Target, a DUF739 domain-containing protein (possibly one domain of it): MDYDLLKVKMKKNKVTYETMAKLLGLTLNGFANKINRTNSSGFYVDEANLIRQKLNLSQEEAFTIFFNN

Starting binder, a nanobody (VHH): QVQLVESGGGSVQAGGSLRLSCAASGNTSSLYLMGWFRQGPGKEREGVASIFTSDGSAYYTDSVKGRFTISQDNAKNTIYLQMNSLKPEDTAMYFCAGLGKYSYVSANMKNADYWGRGTQVTVSS

The site spans helices and loops of the target. The nanobody's CDR3 runs along target Ser41 to Asp46, while CDR2 faces Asn49, Arg52 and Gln59. Target Val45, Phe63, Phe66 and Phe67 supply hydrophobic surface. Residues are numbered sequentially along each chain, not by an antibody scheme. All structures and binding effects here are computed, not measured.

## Mutant 1: Y32F+L33V+Y102H

In CDR1, Tyr32 grazes target Val45, and Leu33 packs against target Val45 and Phe67. In CDR3, Tyr102 rests on target Tyr44 and Asp46.

The mutant gives a predicted loss against the starting design and is dropped. It has no reliable pose, so there are no new contacts to read, and no single substitution can be blamed.

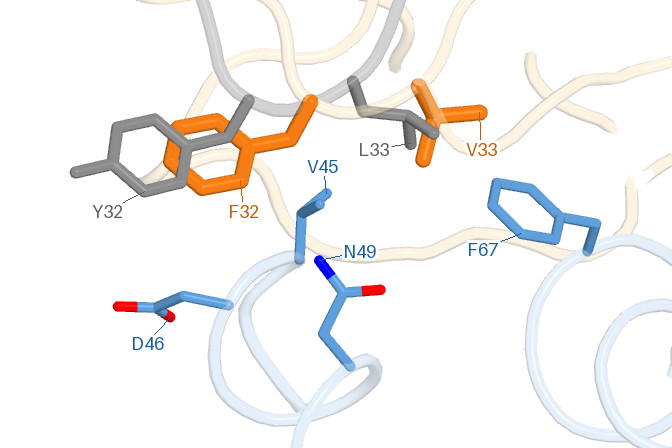
L33V and Y32F near target Val45, Asp46, Asn49 and Phe67, with old side chains gray, new ones orange and target residues blue. Here and below, any dashes link polar atoms that lie close in one sampled model; the text counts only contacts that most of the models share.

## Mutant 2: L33T+S103G+Y104R

Binder Leu33 sits on target Val45 and Phe67, and Ser103 pairs backbone to backbone with that valine. Binder Tyr104 covers target Ser41, Gly42 and Tyr44, hydrogen bonding to the last.

A predicted loss leaves the starting design in place. Again the complex cannot be modelled with confidence. A polar residue at 33 or a looser backbone at 103 could each be costly, but the effects cannot be separated.

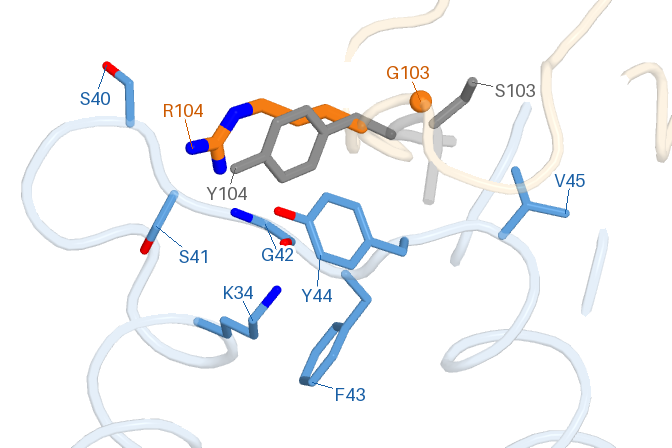
Y104R and S103G beside target Ser41, Gly42, Phe43, Tyr44 and Val45.

## Mutant 3: Y102R

The ring of Tyr102 in CDR3 lies against target Tyr44 and Asp46.

This substitution brings a predicted gain and is carried forward. Arg102 still packs on target Tyr44 and adds a salt bridge to Asp46, while binder Lys101 gains a backbone hydrogen bond with target Val45. Arginine probably suits the spot because it combines a long packing surface with a charge opposite to the aspartate's.

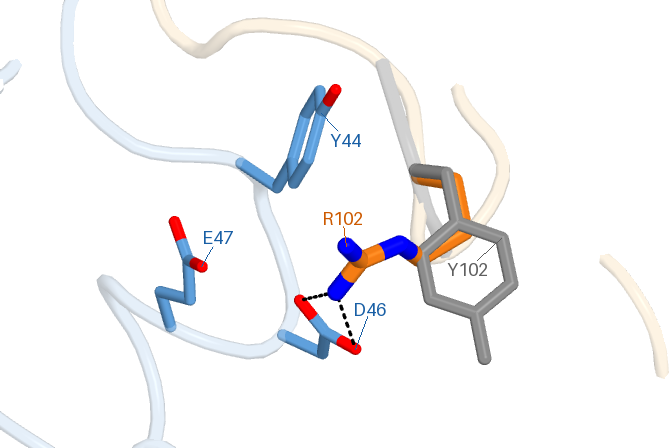
Y102R with target Tyr44, Asp46 and Glu47.

## Mutant 4: D55E

Asp55 in CDR2 forms a salt bridge with target Arg52. Glutamate has the same charge and one more methylene.

The outcome is a predicted loss, so Asp55 stays. Glu55 keeps the bridge and hydrogen bonds to target Asn49, and other new contacts appear. However, binder Phe52 comes off target Arg52, and the bond between binder Lys101 and target Val45 disappears. The extra length may hold the arginine in a less favorable arrangement.

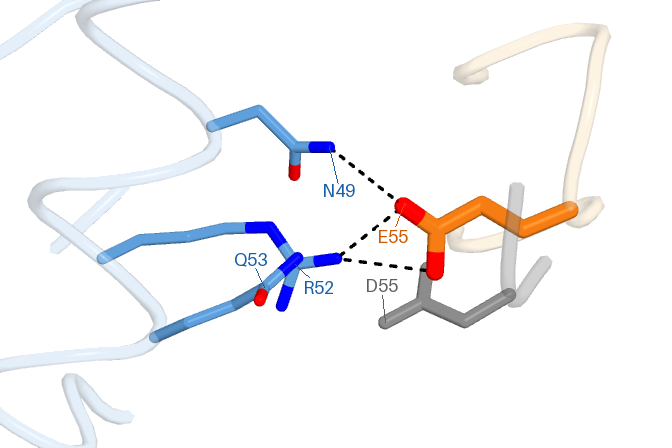
D55E with target Asn49, Arg52 and Gln53.

## Mutant 5: F52W+S57K

In CDR2, Phe52 packs against target Asn49, Arg52 and Phe67, and Ser57 hydrogen bonds to the same arginine.

Together they yield a predicted gain and become part of the best design so far. Trp52 keeps the old contacts and extends to target Val45 and Ala48, while Lys57 lies along target Gln59. Binder Tyr32 settles onto target Val45 and Asp46, though a few contacts elsewhere are shed. The larger indole plausibly fills the hydrophobic surface better, but neither substitution is tested alone.

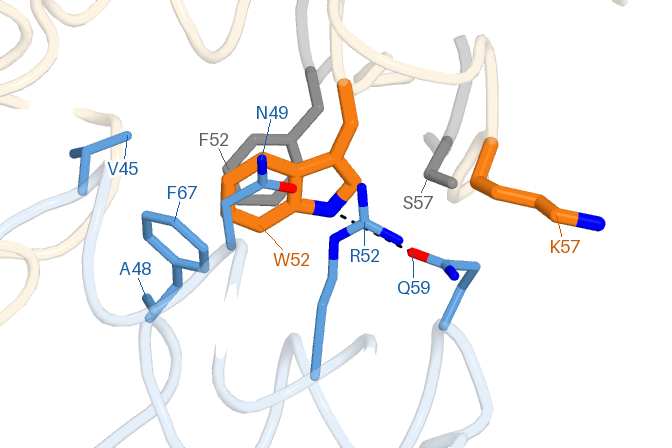
F52W and S57K among target Val45, Ala48, Asn49, Arg52, Gln59 and Phe67.

## Mutant 6: S50F+R102G+V105S

Ser50 in CDR2 has no steady contact at this stage. In CDR3, Arg102 touches target Tyr44 and bridges to Asp46. Binder Val105 pairs with the backbone of target Phe43 and packs on Val45, Phe66 and Phe67.

The predicted gain is large, and all three are kept. Phe50 packs against target Phe63, as binder Leu33 and Trp52 now do too. Gly102 gives up the salt bridge but bonds to target Asp46 through its backbone. Ser105 retains the backbone pairing and adds hydrogen bonds to the main chain of target Phe43 and Phe66. A fuller hydrophobic cluster and a well-placed hydroxyl may both contribute, in unknown shares.

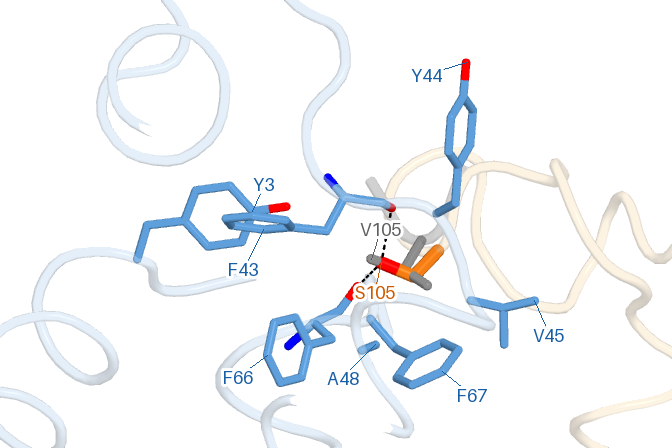
V105S surrounded by target Phe43, Val45, Phe66 and Phe67.

## Mutant 7: D55F

Binder Asp55 still pairs with target Arg52, and here an aromatic ring replaces its carboxylate.

A large predicted loss rules the mutant out. No dependable pose emerges. Phenylalanine cannot form the salt bridge, which is a likely cause, though its bulk may matter too.

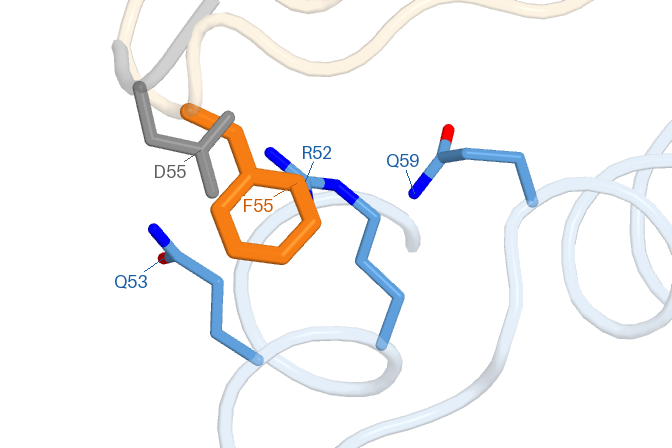
D55F laid onto the earlier design's pose, near target Arg52, Gln53 and Gln59.

## Mutant 8: Y59T

Tyr59 in CDR2 stretches across target Gln59, Glu60 and Phe63.

Against the best design so far, this is a large predicted loss, and Tyr59 is retained. Thr59 reaches only target Phe63. Binder Trp52 also loses its hydrogen bond to target Gln59 and its packing on Phe63, and binder Gly102 lets go of target Asp46. Threonine seems too short to span this surface and support its neighbors.

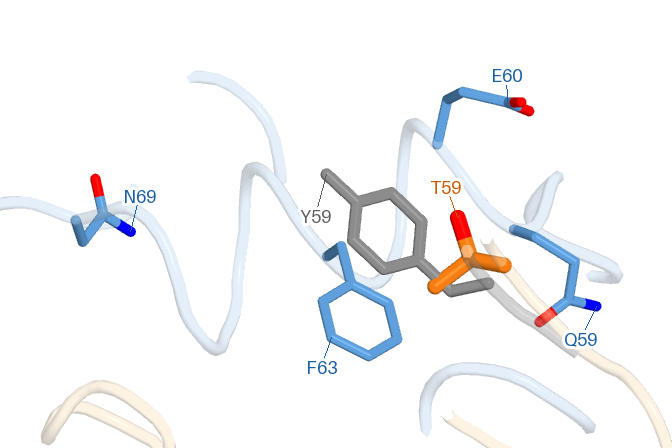
Y59T with target Gln59, Glu60 and Phe63.

## Mutant 9: Y32H+Y59E+Y104S

Three binder tyrosines change. Tyr32 packs on target Val45, Asp46 and Asn49; Tyr59 on target Gln59, Glu60 and Phe63; and Tyr104 on target Ser41, Gly42 and Tyr44.

The set is discarded after a large predicted loss. His32 keeps only target Asp46, Glu59 keeps only target Phe63, and Ser104 barely meets the target. Packing thins at all three places, and binder Glu59 may also be repelled by target Glu60, so the cause remains unassigned.

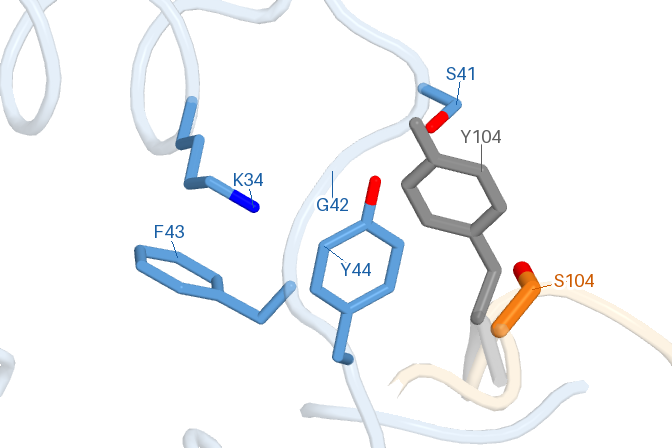
Y104S beside target Ser41, Gly42, Phe43 and Tyr44.

## Mutant 10: Y32K+D55P

Binder Tyr32 covers target Val45, Asp46 and Asn49, while binder Asp55 holds target Arg52.

This pair produces a large predicted loss and is not kept. Both new residues only brush the target, and the salt bridge is gone. Binder Leu33 and Trp52 leave target Phe63, binder Ser54 loses its hydrogen bond to target Asn49, and binder Asp62 comes near the like-charged target Glu60. Either substitution could have unseated the interface.

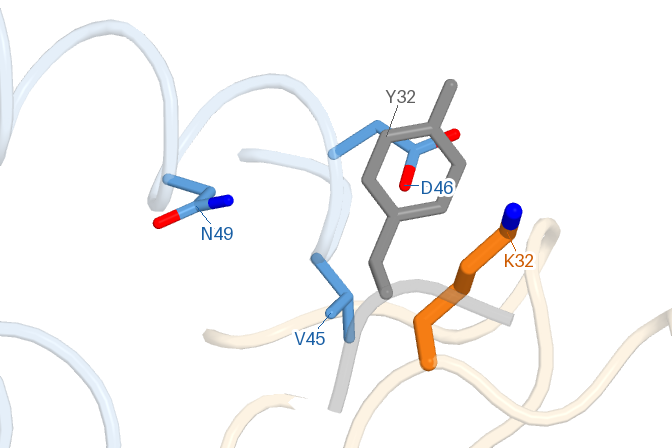
Y32K with target Val45, Asp46 and Asn49.

## Mutant 11: A58T

Ala58 in CDR2 makes only glancing contact with target Gln59.

Threonine gives a predicted loss, so alanine remains. The contact is just as marginal afterward, and the interface offers no explanation.

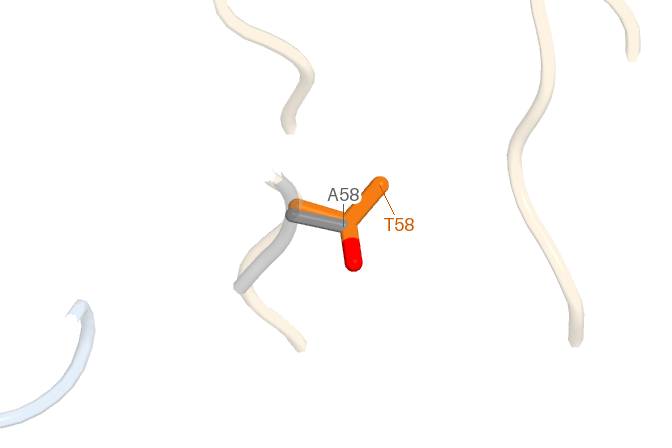
A58T, with no target residue close enough to be drawn.

## Mutant 12: Y104D

Tyr104 in CDR3 lies over target Ser41, Gly42 and Tyr44.

A predicted gain makes this mutant the best design so far. Asp104 packs only on target Gly42 but hydrogen bonds to its backbone, and binder Ser106 gains a backbone bond with target Phe66. A short acceptor matched to the loop's main chain seems to serve better than a broad ring, perhaps letting CDR3 sit closer.

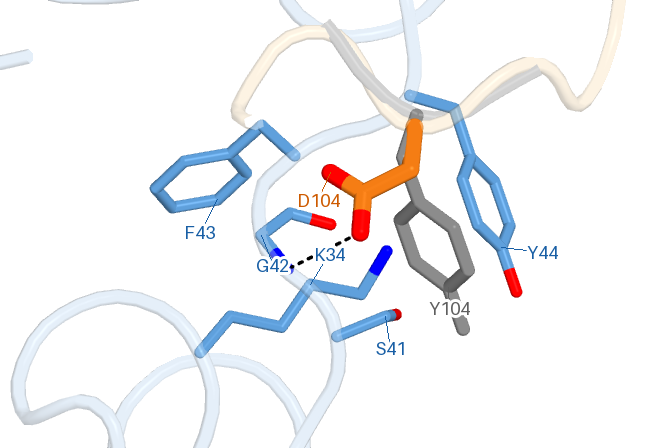
Y104D near target Lys34, Ser41, Gly42, Phe43 and Tyr44.

## Mutant 13: Y59K

Binder Tyr59, which spans target Gln59, Glu60 and Phe63, is exchanged for a long, positively charged side chain.

Predicted binding is essentially unchanged, and tyrosine stays. Lys59 touches all three residues and adds a salt bridge to target Glu60, while binder Met109 gains a backbone bond with target Asn68. Set beside threonine, this suggests that reach matters more than aromaticity here.

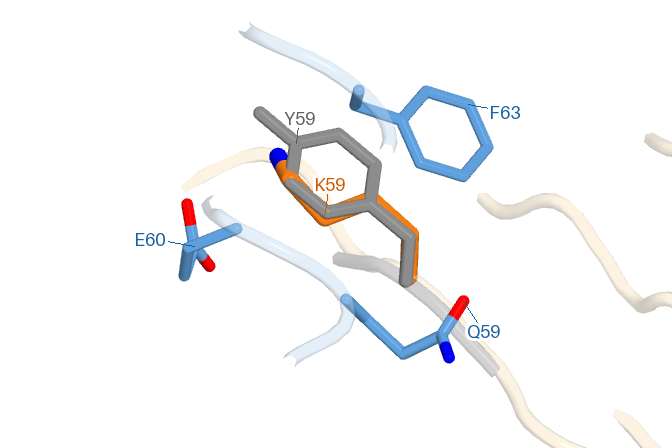
Y59K with target Gln59, Glu60 and Phe63.

## Mutant 14: G100N

Gly100 in CDR3 scarcely touches target Val45.

There is neither a predicted gain nor a loss, and glycine is kept. Asn100 is equally peripheral. Binder Lys101 gains backbone bonds with target Val45 and Asp46, while binder Tyr32 and Trp52 slip off Val45. These shifts may roughly cancel.

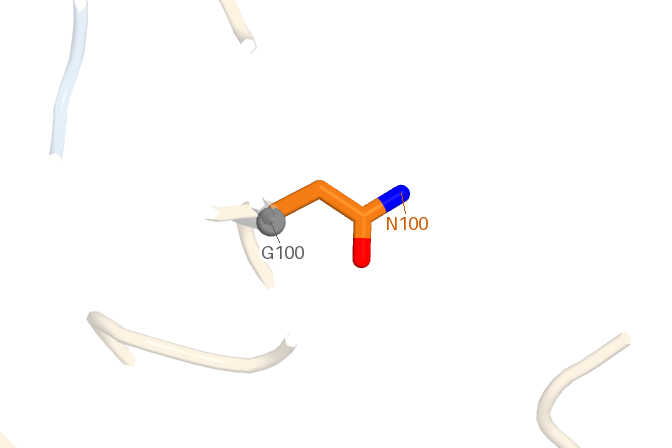
G100N, with no target residue near enough to show.

## Mutant 15: Y32Q+D55N

Binder Tyr32 packs on target Val45, Asp46 and Asn49. Binder Asp55 bridges to target Arg52 and now also hydrogen bonds to Gln53.

The result is a large predicted loss, and the mutant is set aside. Its pose is too uncertain to interpret. A ring and a charge go at once, so this mutant alone cannot say which matters.

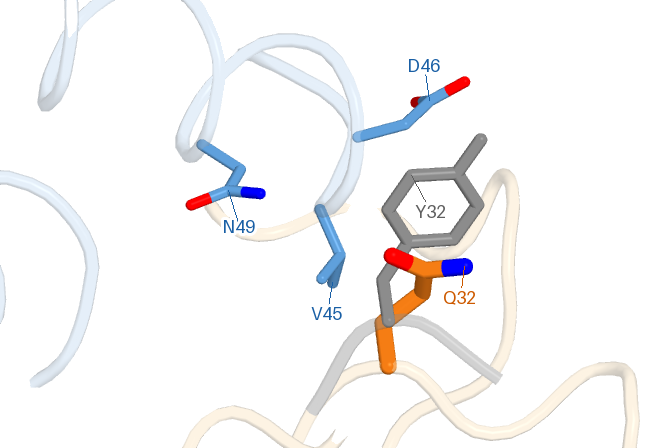
Y32Q beside target Val45, Asp46 and Asn49.

## Mutant 16: G100E

Binder Gly100, at the fringe of target Val45, takes an acidic side chain.

The prediction is about level with the best design so far, which stands. Glu100 hardly touches the valine, and the one addition is a backbone bond between binder Met109 and target Asn68. As with asparagine, the side chain appears to have little to engage.

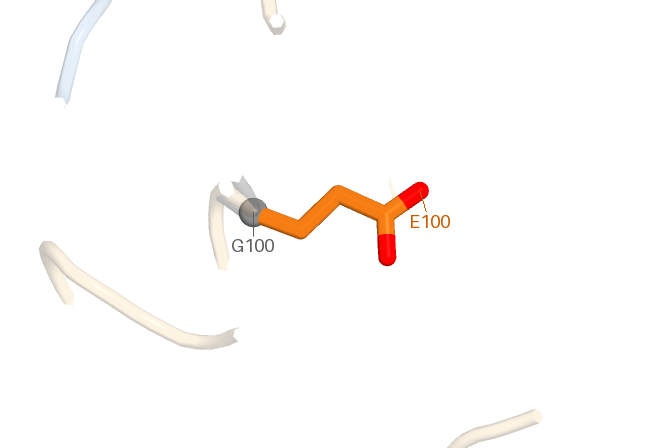
G100E, with no target residue within drawing range.

## Mutant 17: D55N

Binder Asp55, the partner of target Arg52 and Gln53, becomes an amide of nearly the same shape.

This alone causes a large predicted loss, and aspartate is retained. No trustworthy pose is found. Since size barely changes, the negative charge is probably what counts. The substitution could also account for mutant 15 without any contribution from Y32Q.

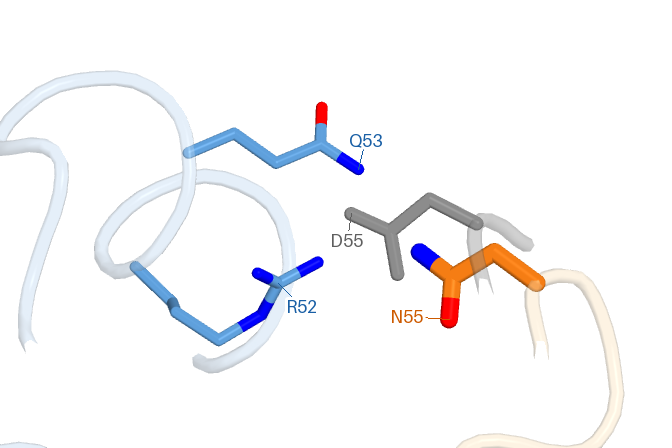
D55N with target Arg52 and Gln53.

## Mutant 18: S105F

Ser105 in CDR3 hydrogen bonds to the backbone of target Phe43 and Phe66, and packs on Phe66 and Phe67.

Phenylalanine leads to a predicted loss and is not adopted. The ring contacts target Val45, Ala48, Phe63, Phe66 and Phe67, but the hydrogen bonds at this position vanish. Binder Leu33 and Trp52 come off target Phe67, and binder Ser106 loses its bond to target Phe66. The added packing apparently cannot repay the lost backbone bonds and displaced contacts.

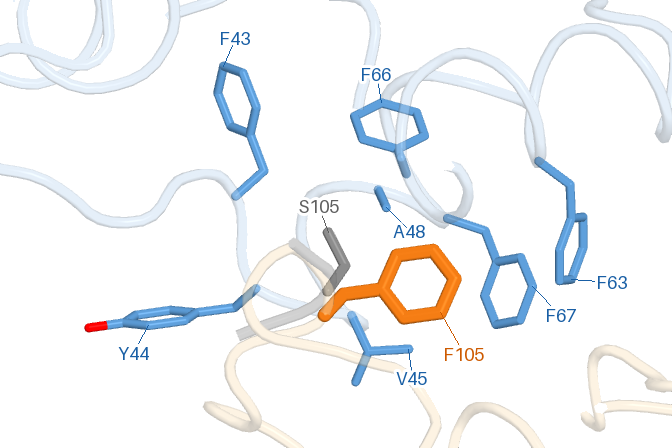
S105F among target Phe43, Val45, Ala48, Phe63, Phe66 and Phe67.

## What this target wants

The best design overall is mutant 12, which carries S50F+F52W+S57K+Y102G+Y104D+V105S. It has a confidently modelled interface and a large predicted gain over the start.

Final sequence: QVQLVESGGGSVQAGGSLRLSCAASGNTSSLYLMGWFRQGPGKEREGVAFIWTSDGKAYYTDSVKGRFTISQDNAKNTIYLQMNSLKPEDTAMYFCAGLGKGSDSSANMKNADYWGRGTQVTVSS

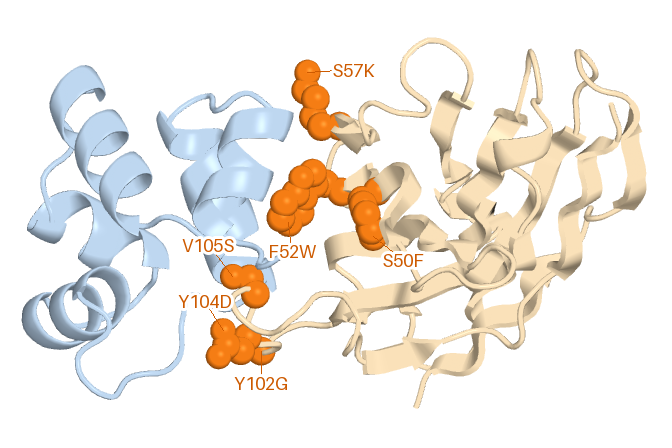
The whole final complex, with the target pale blue, the binder pale orange and the side chains that differ from the start as orange spheres.

In CDR2, the predictions favor aromatics at 50 and 52, which join binder Leu33 around target Phe63 and Phe67, although both arrived alongside other substitutions. They strongly favor aspartate at 55, opposite target Arg52. Position 59 needs a side chain that spans target Gln59, Glu60 and Phe63, with tyrosine and lysine about equal. Tyr32 in CDR1 is worth keeping, though it was never changed alone.

In CDR3, they favor small residues and backbone hydrogen bonds: Gly102 and Ser103 against target Asp46 and Val45, Asp104 at target Gly42, and Ser105 between target Phe43 and Phe66. Position 100 tolerates asparagine or glutamate without benefit.

The predictions argue against neutralizing or lengthening Asp55, placing threonine at 58 or 59, and putting a bulky ring at 105, where the surroundings are hydrophobic but the target's backbone offers hydrogen bonds.